A phenylalanine sits at one end of the binding site on this target, a MarR family transcriptional regulator, heading a helical stretch of hydrophobic, polar and charged side chains.

Target sequence: MASEDDKSVANRLFFRLFQVSNILQKQTISEVGLTTVQWAVLGALSRQGFEEGISFNALTEYLVVSRQSLDGVLKRLERDAHVERIPHPDDKRARIILLTRQGRAFWESLQPRIHEFYRDGLGSFSFDETVSLLHYLNKLQHDLEHTAPSAKEETTETR

Starting minibinder, 65 residues: GPFRGLTPEERARLEKHFREHRAFIRELIDNAEETAAGGDPEEVRRRLQAVYDKVDRALRQLLRE

Here is the predicted structure of the unmutated complex.
């Protein structure tokens, strides 16, 4: 009885997440001019603490994207001179990903459009509601990551 | 008050929820510069503190009842 209602809501929830992710991709392209992965890479590299760069592996884990997807986006961003890859100082087979000066200027030029996009996309949300939704998404990510063997390895790494 | 009539199981679930939510907000506050993403960390910290305080008050009320 409650289990059947729970299954119905769960099915609707996961399907809604699928739909929302597709809508987000369309809207970021049309309103900002970036795919969601391009946006995520530039945003991540612009963060405080990433000024000296981040390894390729750490970036894939941070963004929760495949290595192939990240590599494809980085090649495009490198071609546009927004990103560069340099050898890791302690392991020459590893690469450090950096936002270039031109890439930072590009990212900063997008901020007014990005802020407008946030305002419009969350227009019906209070700040409290936005924080709650973020908490629930974080909780869902944690639970989904613990349904597979690779999620267990990621959990032990964060210790 | 607002938590009167909860079963022990419902009360336990709600307490867990408030504690997790409060802890999540604390994490955002502690990383306010990262959370602000180039905006104003002090303003972000202030807004998050207000949400934290609301959740904390709800938790304290639950524990008193």
């Amino acid at each position: 009885m409650a289990s059947e209602d729970d299954k119905s809501v769960a099915n609707r929830l996961f399907f809604r997440l699928f739909q929302v992710s597709n809508i987000l991709q369309k809207q970021t392209i049309s309103e900002v001019g970036l795919t969601t992965v391009q946006w995520a890479v530039l945003g991540a590299l612009s963060r405080q603490g990433f000024e000296e760069g981040i390894s390729f592996n750490a970036l894939t884990e941070y963004l929760v994207v495949s290595r192939q997807s990240l590599d494809g986006v980085l090649k495009r961003l490198e071609r546009d001179a927004h990103v560069e890859r340099i050898p890791h100082p302690d392991d020459k087979r590893a690469r450090i990903i950096l936002l270039t000066r031109q890439g930072r200027a590009f990212w900063e030029s997008l901020q007014p459009r990005i802020h407008e996009f946030y305002r419009d996309g969350l227009g019906s949300f209070s700040f409290d509601e936005t924080v709650s939704l973020l908490h629930y998404l974080n909780k869902l990510q944690h639970d989904l990551e613990h349904t597979a063997p690779s999620a267990k390895e990621e959990t032990t790494e964060t210790r | 008050g607002p938590f009167r009539g909860l079963t022990p199981e419902e009360r336990a679930r709600l307490e867990k929820h408030f504690r997790e939510h409060r802890a999540f907000i604390r994490e955002l506050i502690d990383n306010a510069e990262e959370t602000a993403a180039g905006g104003d960390p002090e303003e972000v910290r202030r807004r998050l503190q207000a949400v934290y305080d609301k959740v904390d008050r709800a938790l304290r009320q639950l524990l008193r009842e």

All structures and binding changes here are computed, and none is measured in the laboratory.

In the starting model, binder helix 1 lies along target V131 to K139 and also reaches a target loop at R47, while binder helix 2 meets the phenylalanine, F127, and its neighbor D128. Each design mutates the parent sequence, meaning the best one so far.

The first design, A50G, changes a helix 2 alanine that has no stable contact with the target. Taken alone, it is predicted to bind about as tightly as the parent sequence. Glycine makes no contact either, so the methyl group seems unimportant to the interface. The mutation is not kept.

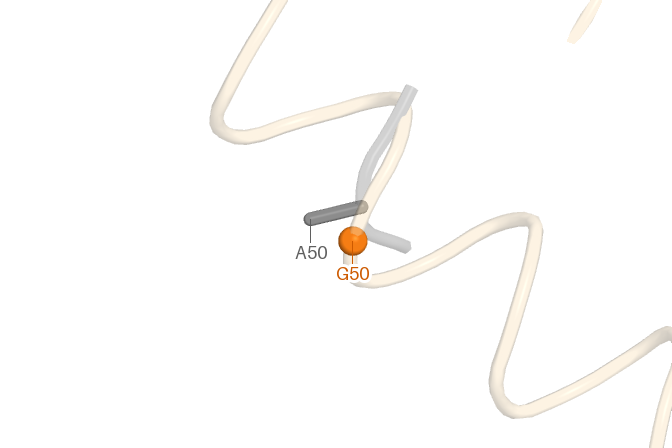
Binder mutation A50G, with no target residue near enough to draw; close-ups show old side chains in gray, new ones in orange and target residues in blue. Throughout, dashed lines are the polar contacts of just the one model drawn; the description keeps to bonds found in a majority of the models.

F24Q+R47K+L48N replaces binder F24, which rests against target L134, H135 and N138, and two helix 2 residues that cover target F127. The variant is expected to bind far worse. It has no reliable placement on the target, plausibly because polar amides replace two hydrophobic side chains, although the individual effects cannot be separated.

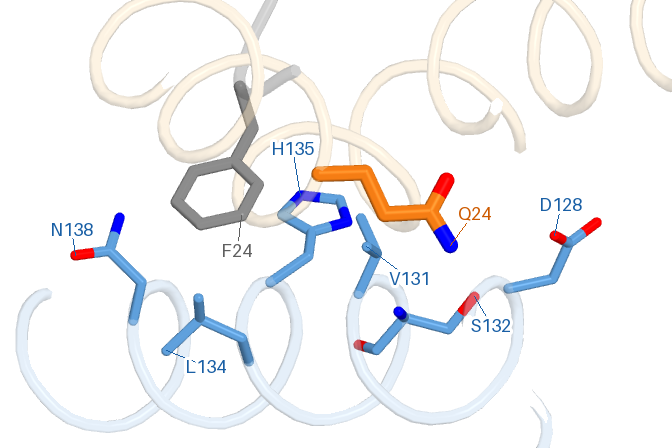
F24Q overlaid on the parent pose, with target residues including L134, H135 and N138.

K54N alters the helix 2 lysine that forms a salt bridge with target D128. With K54N, the binder is predicted to hold the target far less firmly. No dependable complex emerges. Asparagine is shorter and uncharged, which suggests that the charge pair helps anchor helix 2.

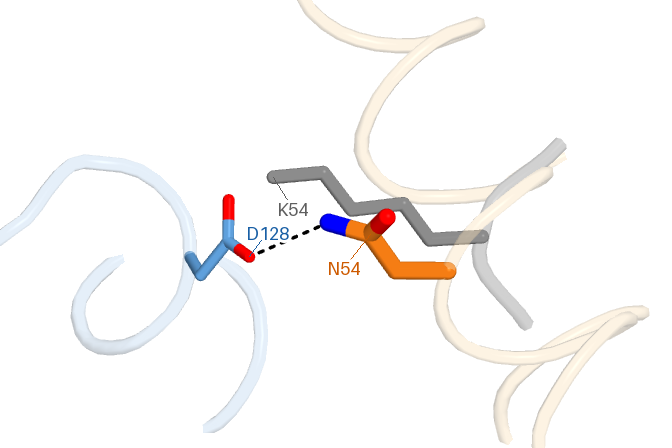
K54N beside target D128.

F24V+L28Y+R47W changes both helix 1 residues that touch target L134, along with the binder arginine lying on target F127. Against the parent sequence, it is predicted to be a much poorer binder. Its position is uncertain; valine may underfill its site while the two new rings crowd theirs.

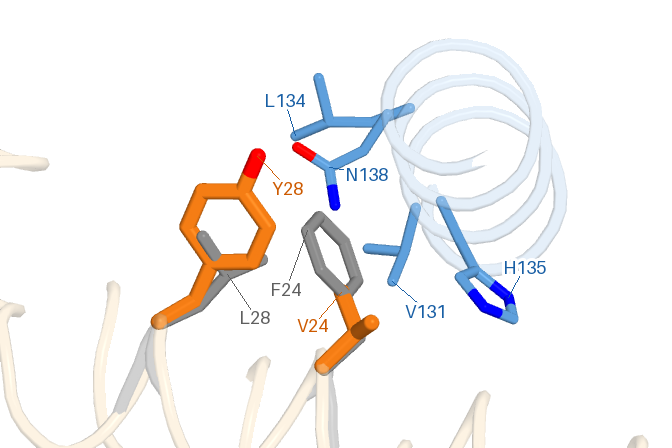
F24V and L28Y overlaid on the parent pose, with target V131, L134, H135 and N138.

F24R+L28Q+R47A is built at the same three positions, facing target L134 and F127. In the model it is by far the weaker binder, with no settled binding mode. Arginine and glutamine probably make poor partners for target L134, and alanine offers target F127 little surface.

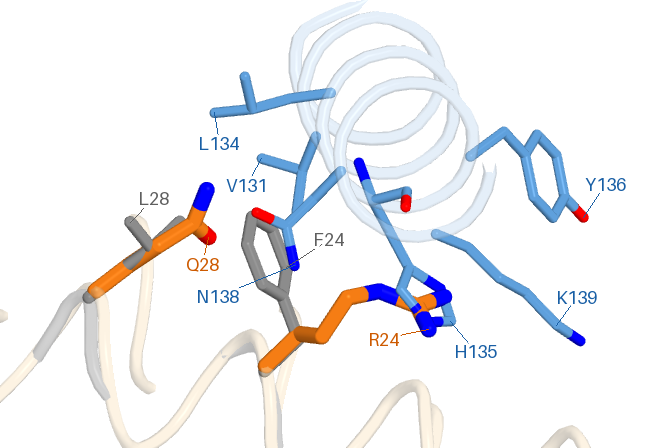
F24R and L28Q overlaid on the parent pose, with target residues including L134, H135 and N138.

E20A+E33R+R47F replaces binder E20, which pairs with target K139, binder E33, which grazes target Q48, and binder R47, on target F127. Taken together, these mutations are predicted to bind much less tightly. The binder cannot be placed reliably. Losing the salt bridge is one possible cause, but the charge reversal or the new ring could contribute.

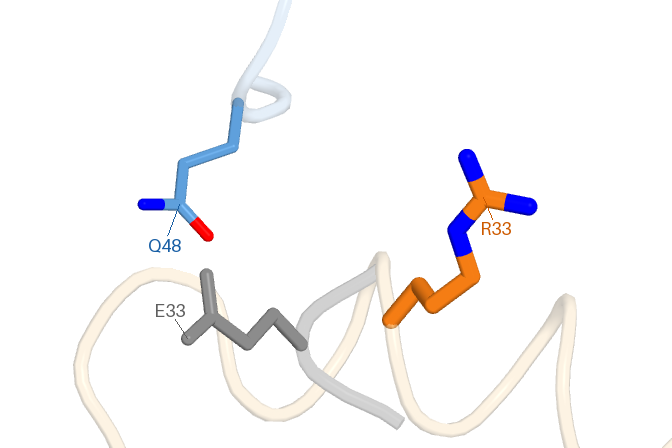
E33R overlaid on the parent pose, near target Q48.

E20Y changes only the helix 1 glutamate paired with target K139. The variant probably binds worse, according to the model. Its contacts are unresolved, but the result suggests that a neutral ring cannot substitute for a negative charge opposite this lysine.

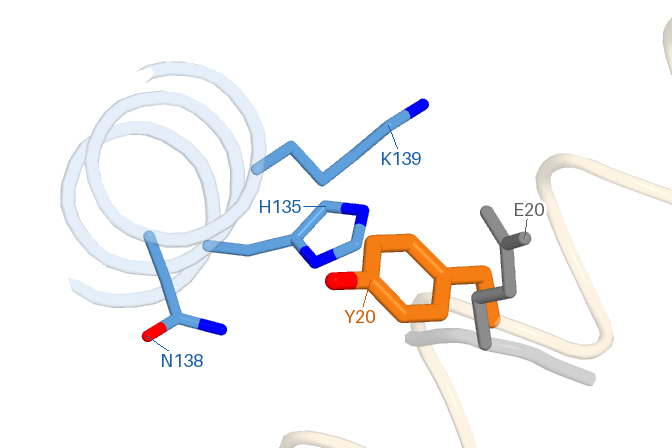
E20Y with target H135, N138 and K139.

L48M exchanges a helix 2 leucine that sits against target F127. With L48M, the predicted hold on the target is far weaker, and no clear docking remains. Both residues are hydrophobic, so the branched shape of leucine may supply a fit that flexible methionine lacks.

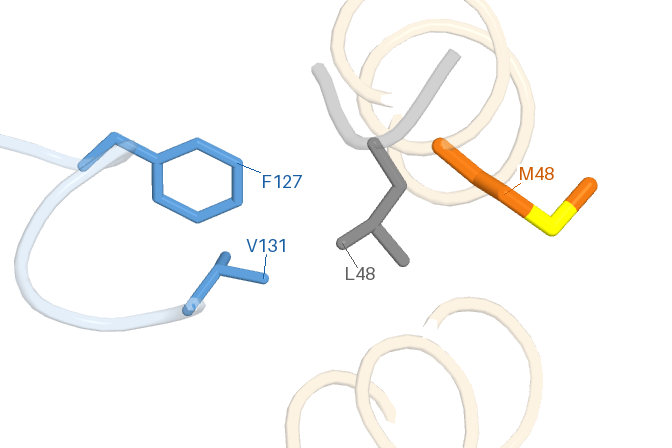
L48M overlaid on the parent pose, with target F127 and V131.

F24S replaces the helix 1 ring spanning target L134, H135 and N138. Against the parent sequence, it is predicted to leave a much poorer binder. The complex is poorly defined, most likely because small, polar serine cannot cover the same surface.

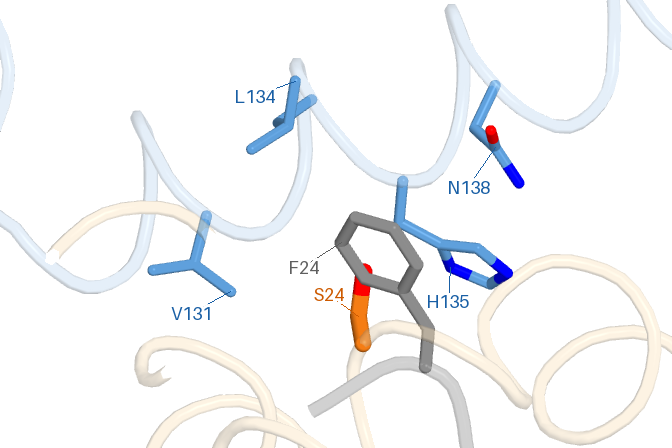
F24S overlaid on the parent pose, with target V131, L134, H135 and N138.

I25V+E42D+K54R alters binder I25, which contacts target V131, binder E42, which has no lasting contact, and the lysine paired with target D128. It is computed to be the weaker binder. Binder R54 keeps the salt bridge, while V25 only brushes target V131. The thinner packing might explain the decline, but this design does not isolate it.

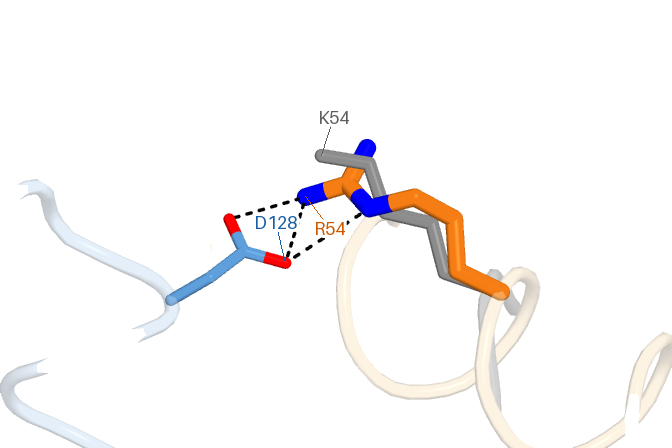
K54R, as part of the triple mutant, beside target D128.

K54R next appears by itself, again opposite target D128. Taken alone, it is predicted to bind more tightly than the parent sequence. The salt bridge persists, and the longer reach and broader charged group of arginine may engage the aspartate better. The preceding decline therefore seems to involve I25V, E42D or both. K54R joins the parent sequence.

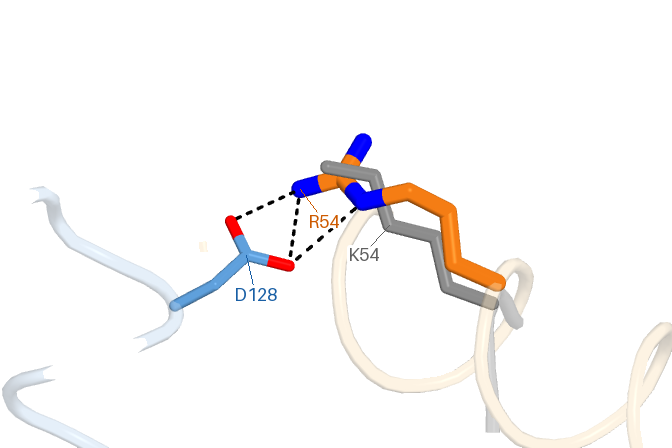
The single mutation K54R beside target D128.

E20G+R47W+L48P changes the binder's partner for target K139 and two of its contacts with target F127. The variant is expected to bind far worse. It finds no consistent position. Besides removing contacting side chains, glycine and proline could destabilize their respective helices.

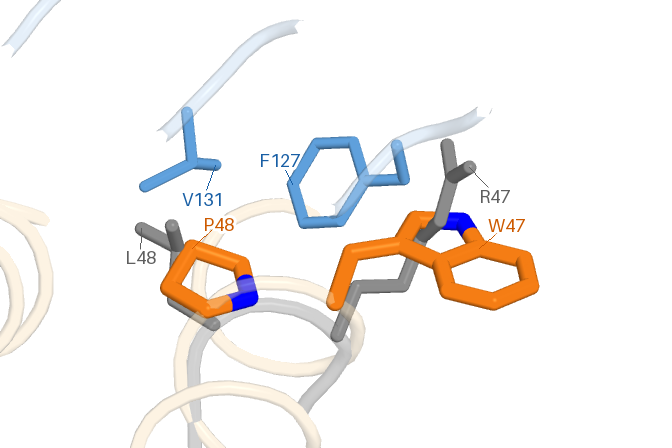
R47W and L48P overlaid on the parent pose, with target F127 and V131.

V44L lengthens a helix 2 residue that has no regular contact with the target. With V44L, the modelled binder holds the target about as firmly as before. Leucine just reaches target F127, apparently too lightly to matter, and the parent sequence stays as it is.

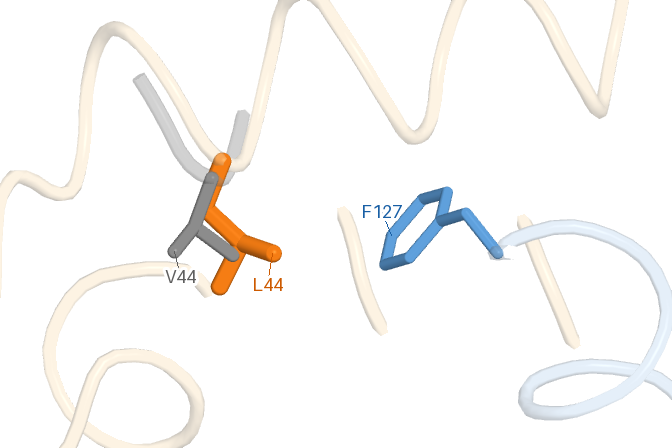
V44L near target F127.

H17S+E20F+V51T replaces binder H17, on target Y136, binder E20, paired with target K139, and binder V51, on target F127 and D128. Against the parent sequence, the prediction is a much poorer binder. No trustworthy arrangement is found, perhaps because the charge pair is removed while packing changes on both helices.

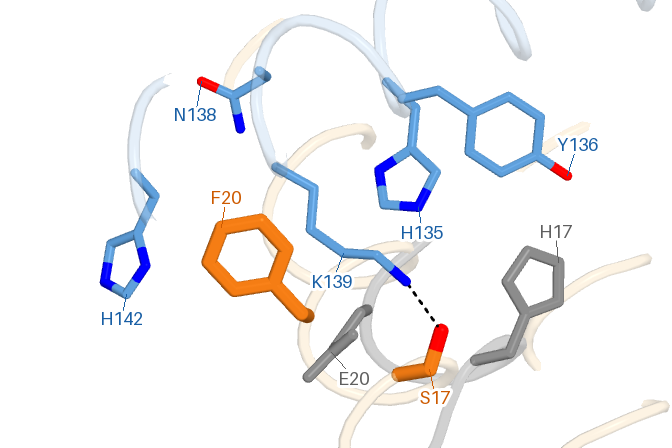
E20F and H17S with target residues including H135, Y136 and K139.

H21Y+R26Q+V44L changes binder H21, which lies against target V131, S132 and H135 and hydrogen bonds to H135, plus two residues without stable contacts. It is predicted to be the stronger binder. Binder Y21 keeps the same neighbors but hydrogen bonds to the backbone of target S132. Binder L44 now packs against target F127, while binder I25 loses its contact with target V131. Since V44L alone makes little difference, the tyrosine is a plausible contributor, though the mutations may act together. All three are carried forward.

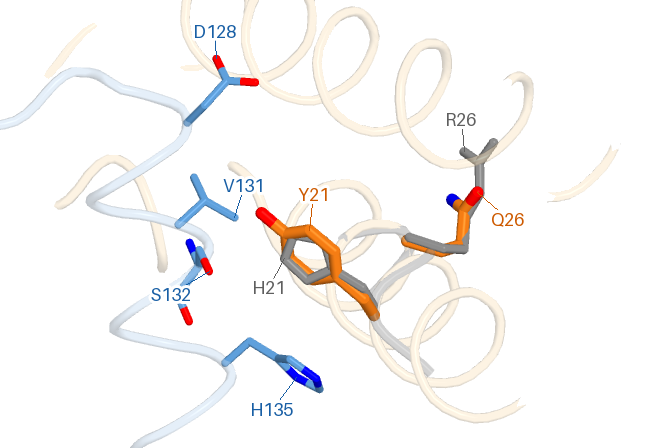
H21Y and R26Q with target D128, V131, S132 and H135.

F24S is now made in the updated parent sequence, where the ring still meets target L134, H135 and N138. Taken alone, it is predicted to bind far less tightly. Placement is again uncertain, suggesting that the gains elsewhere cannot compensate for this phenylalanine.

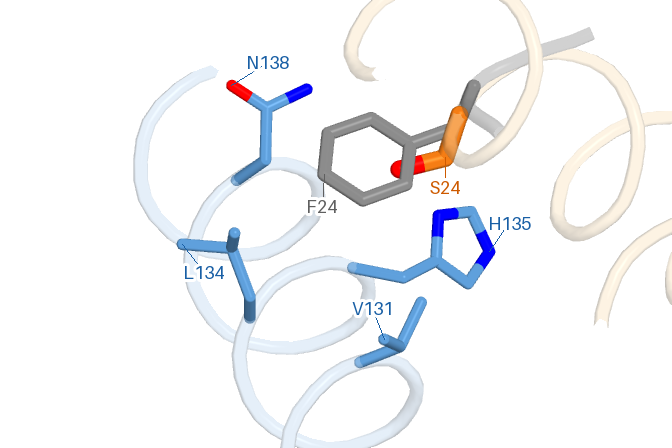
F24S overlaid on the updated parent pose, with target V131, L134, H135 and N138.

R4E+E42D+D56Q alters one binder loop residue and two on helix 2, none in sustained contact with the target. The variant probably binds better, by the model's estimate. The new residues make no stable contacts either, so the interface does not explain the gain. All three enter the parent sequence.

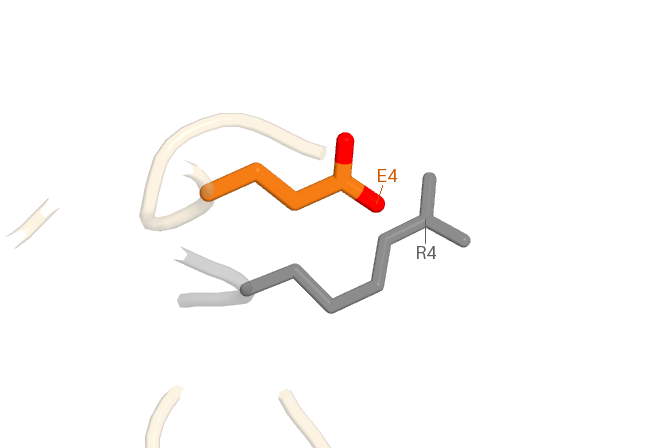
R4E, with no target residue close enough to be drawn.

E20D+F24Y+L44F changes the binder's partner for target K139, its ring on target L134, H135 and N138, and its leucine on target F127. With these mutations, the binder is predicted to hold the target far less firmly. Binder Y24 and F44 retain their predecessors' contacts, but D20 loses the salt bridge and only skims target H135. Aspartate may be too short to reach the lysine, although the added hydroxyl or the bulkier residue 44 could also cost something.

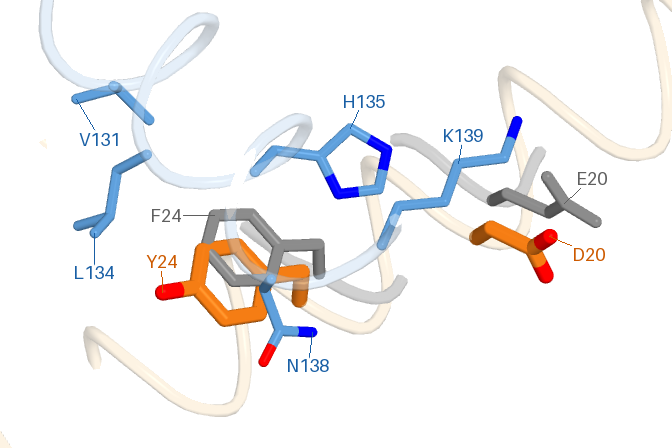
F24Y and E20D with target V131, L134, H135, N138 and K139.

Y21S+F24Q+V51K replaces both binder rings that contact target H135, and the valine on target F127 and D128. Against the parent sequence, it is predicted to be a far poorer binder, with no well-defined complex. Lost nonpolar packing is the likely cause, and a lysine near target D128 evidently does not offset it.

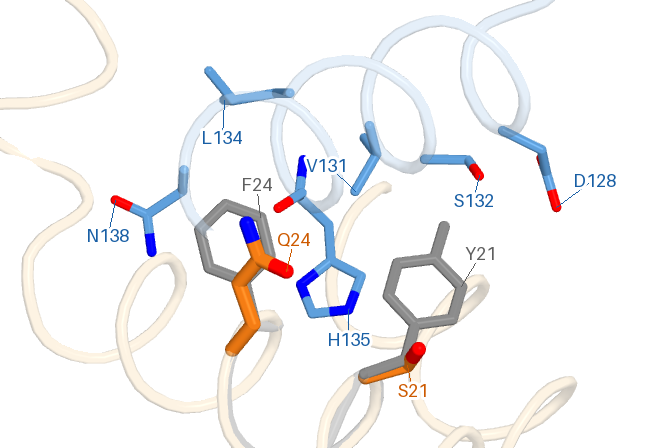
F24Q and Y21S overlaid on the parent pose, with target residues including V131, S132, L134 and H135.

The best design overall is R4E+H21Y+R26Q+E42D+V44L+K54R+D56Q. It is predicted to bind far better than the starting design, and its interface is modelled with confidence.

Final sequence: GPFEGLTPEERARLEKHFREYRAFIQELIDNAEETAAGGDPDELRRRLQAVYDRVQRALRQLLRE

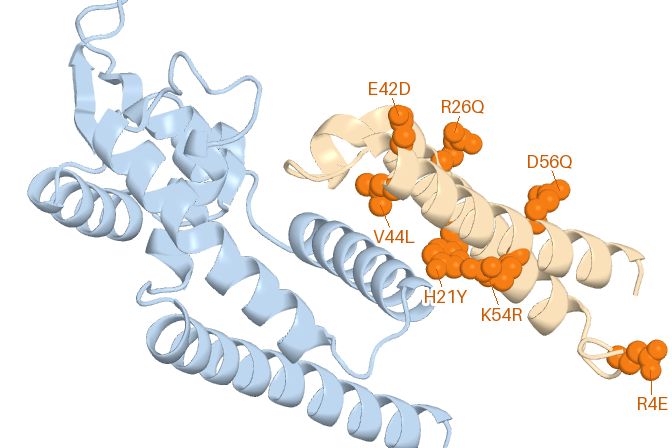
The final complex, with the target in pale blue, the binder in pale orange and side chains that differ from the start as orange spheres.

The predictions favor hydrophobic packing flanked by salt bridges. On binder helix 1, they favor phenylalanine at 24 against target L134, H135 and N138, with binder L28 on target L134 and binder H17 on target Y136. Tyrosine at 21 appears to suit target V131, S132 and H135, though it is tested only in combination. On helix 2, binder L44, R47, L48 and V51 surround target F127, with leucine strongly preferred over methionine at 48.

The favored charges are glutamate at binder position 20, opposite target K139, and arginine at 54, opposite target D128. Binder E34 also pairs with target R47 but is never varied. The predictions argue against neutralizing position 20 or 54, placing a small or polar residue at 24, or assuming that a conservative exchange at the interface is harmless.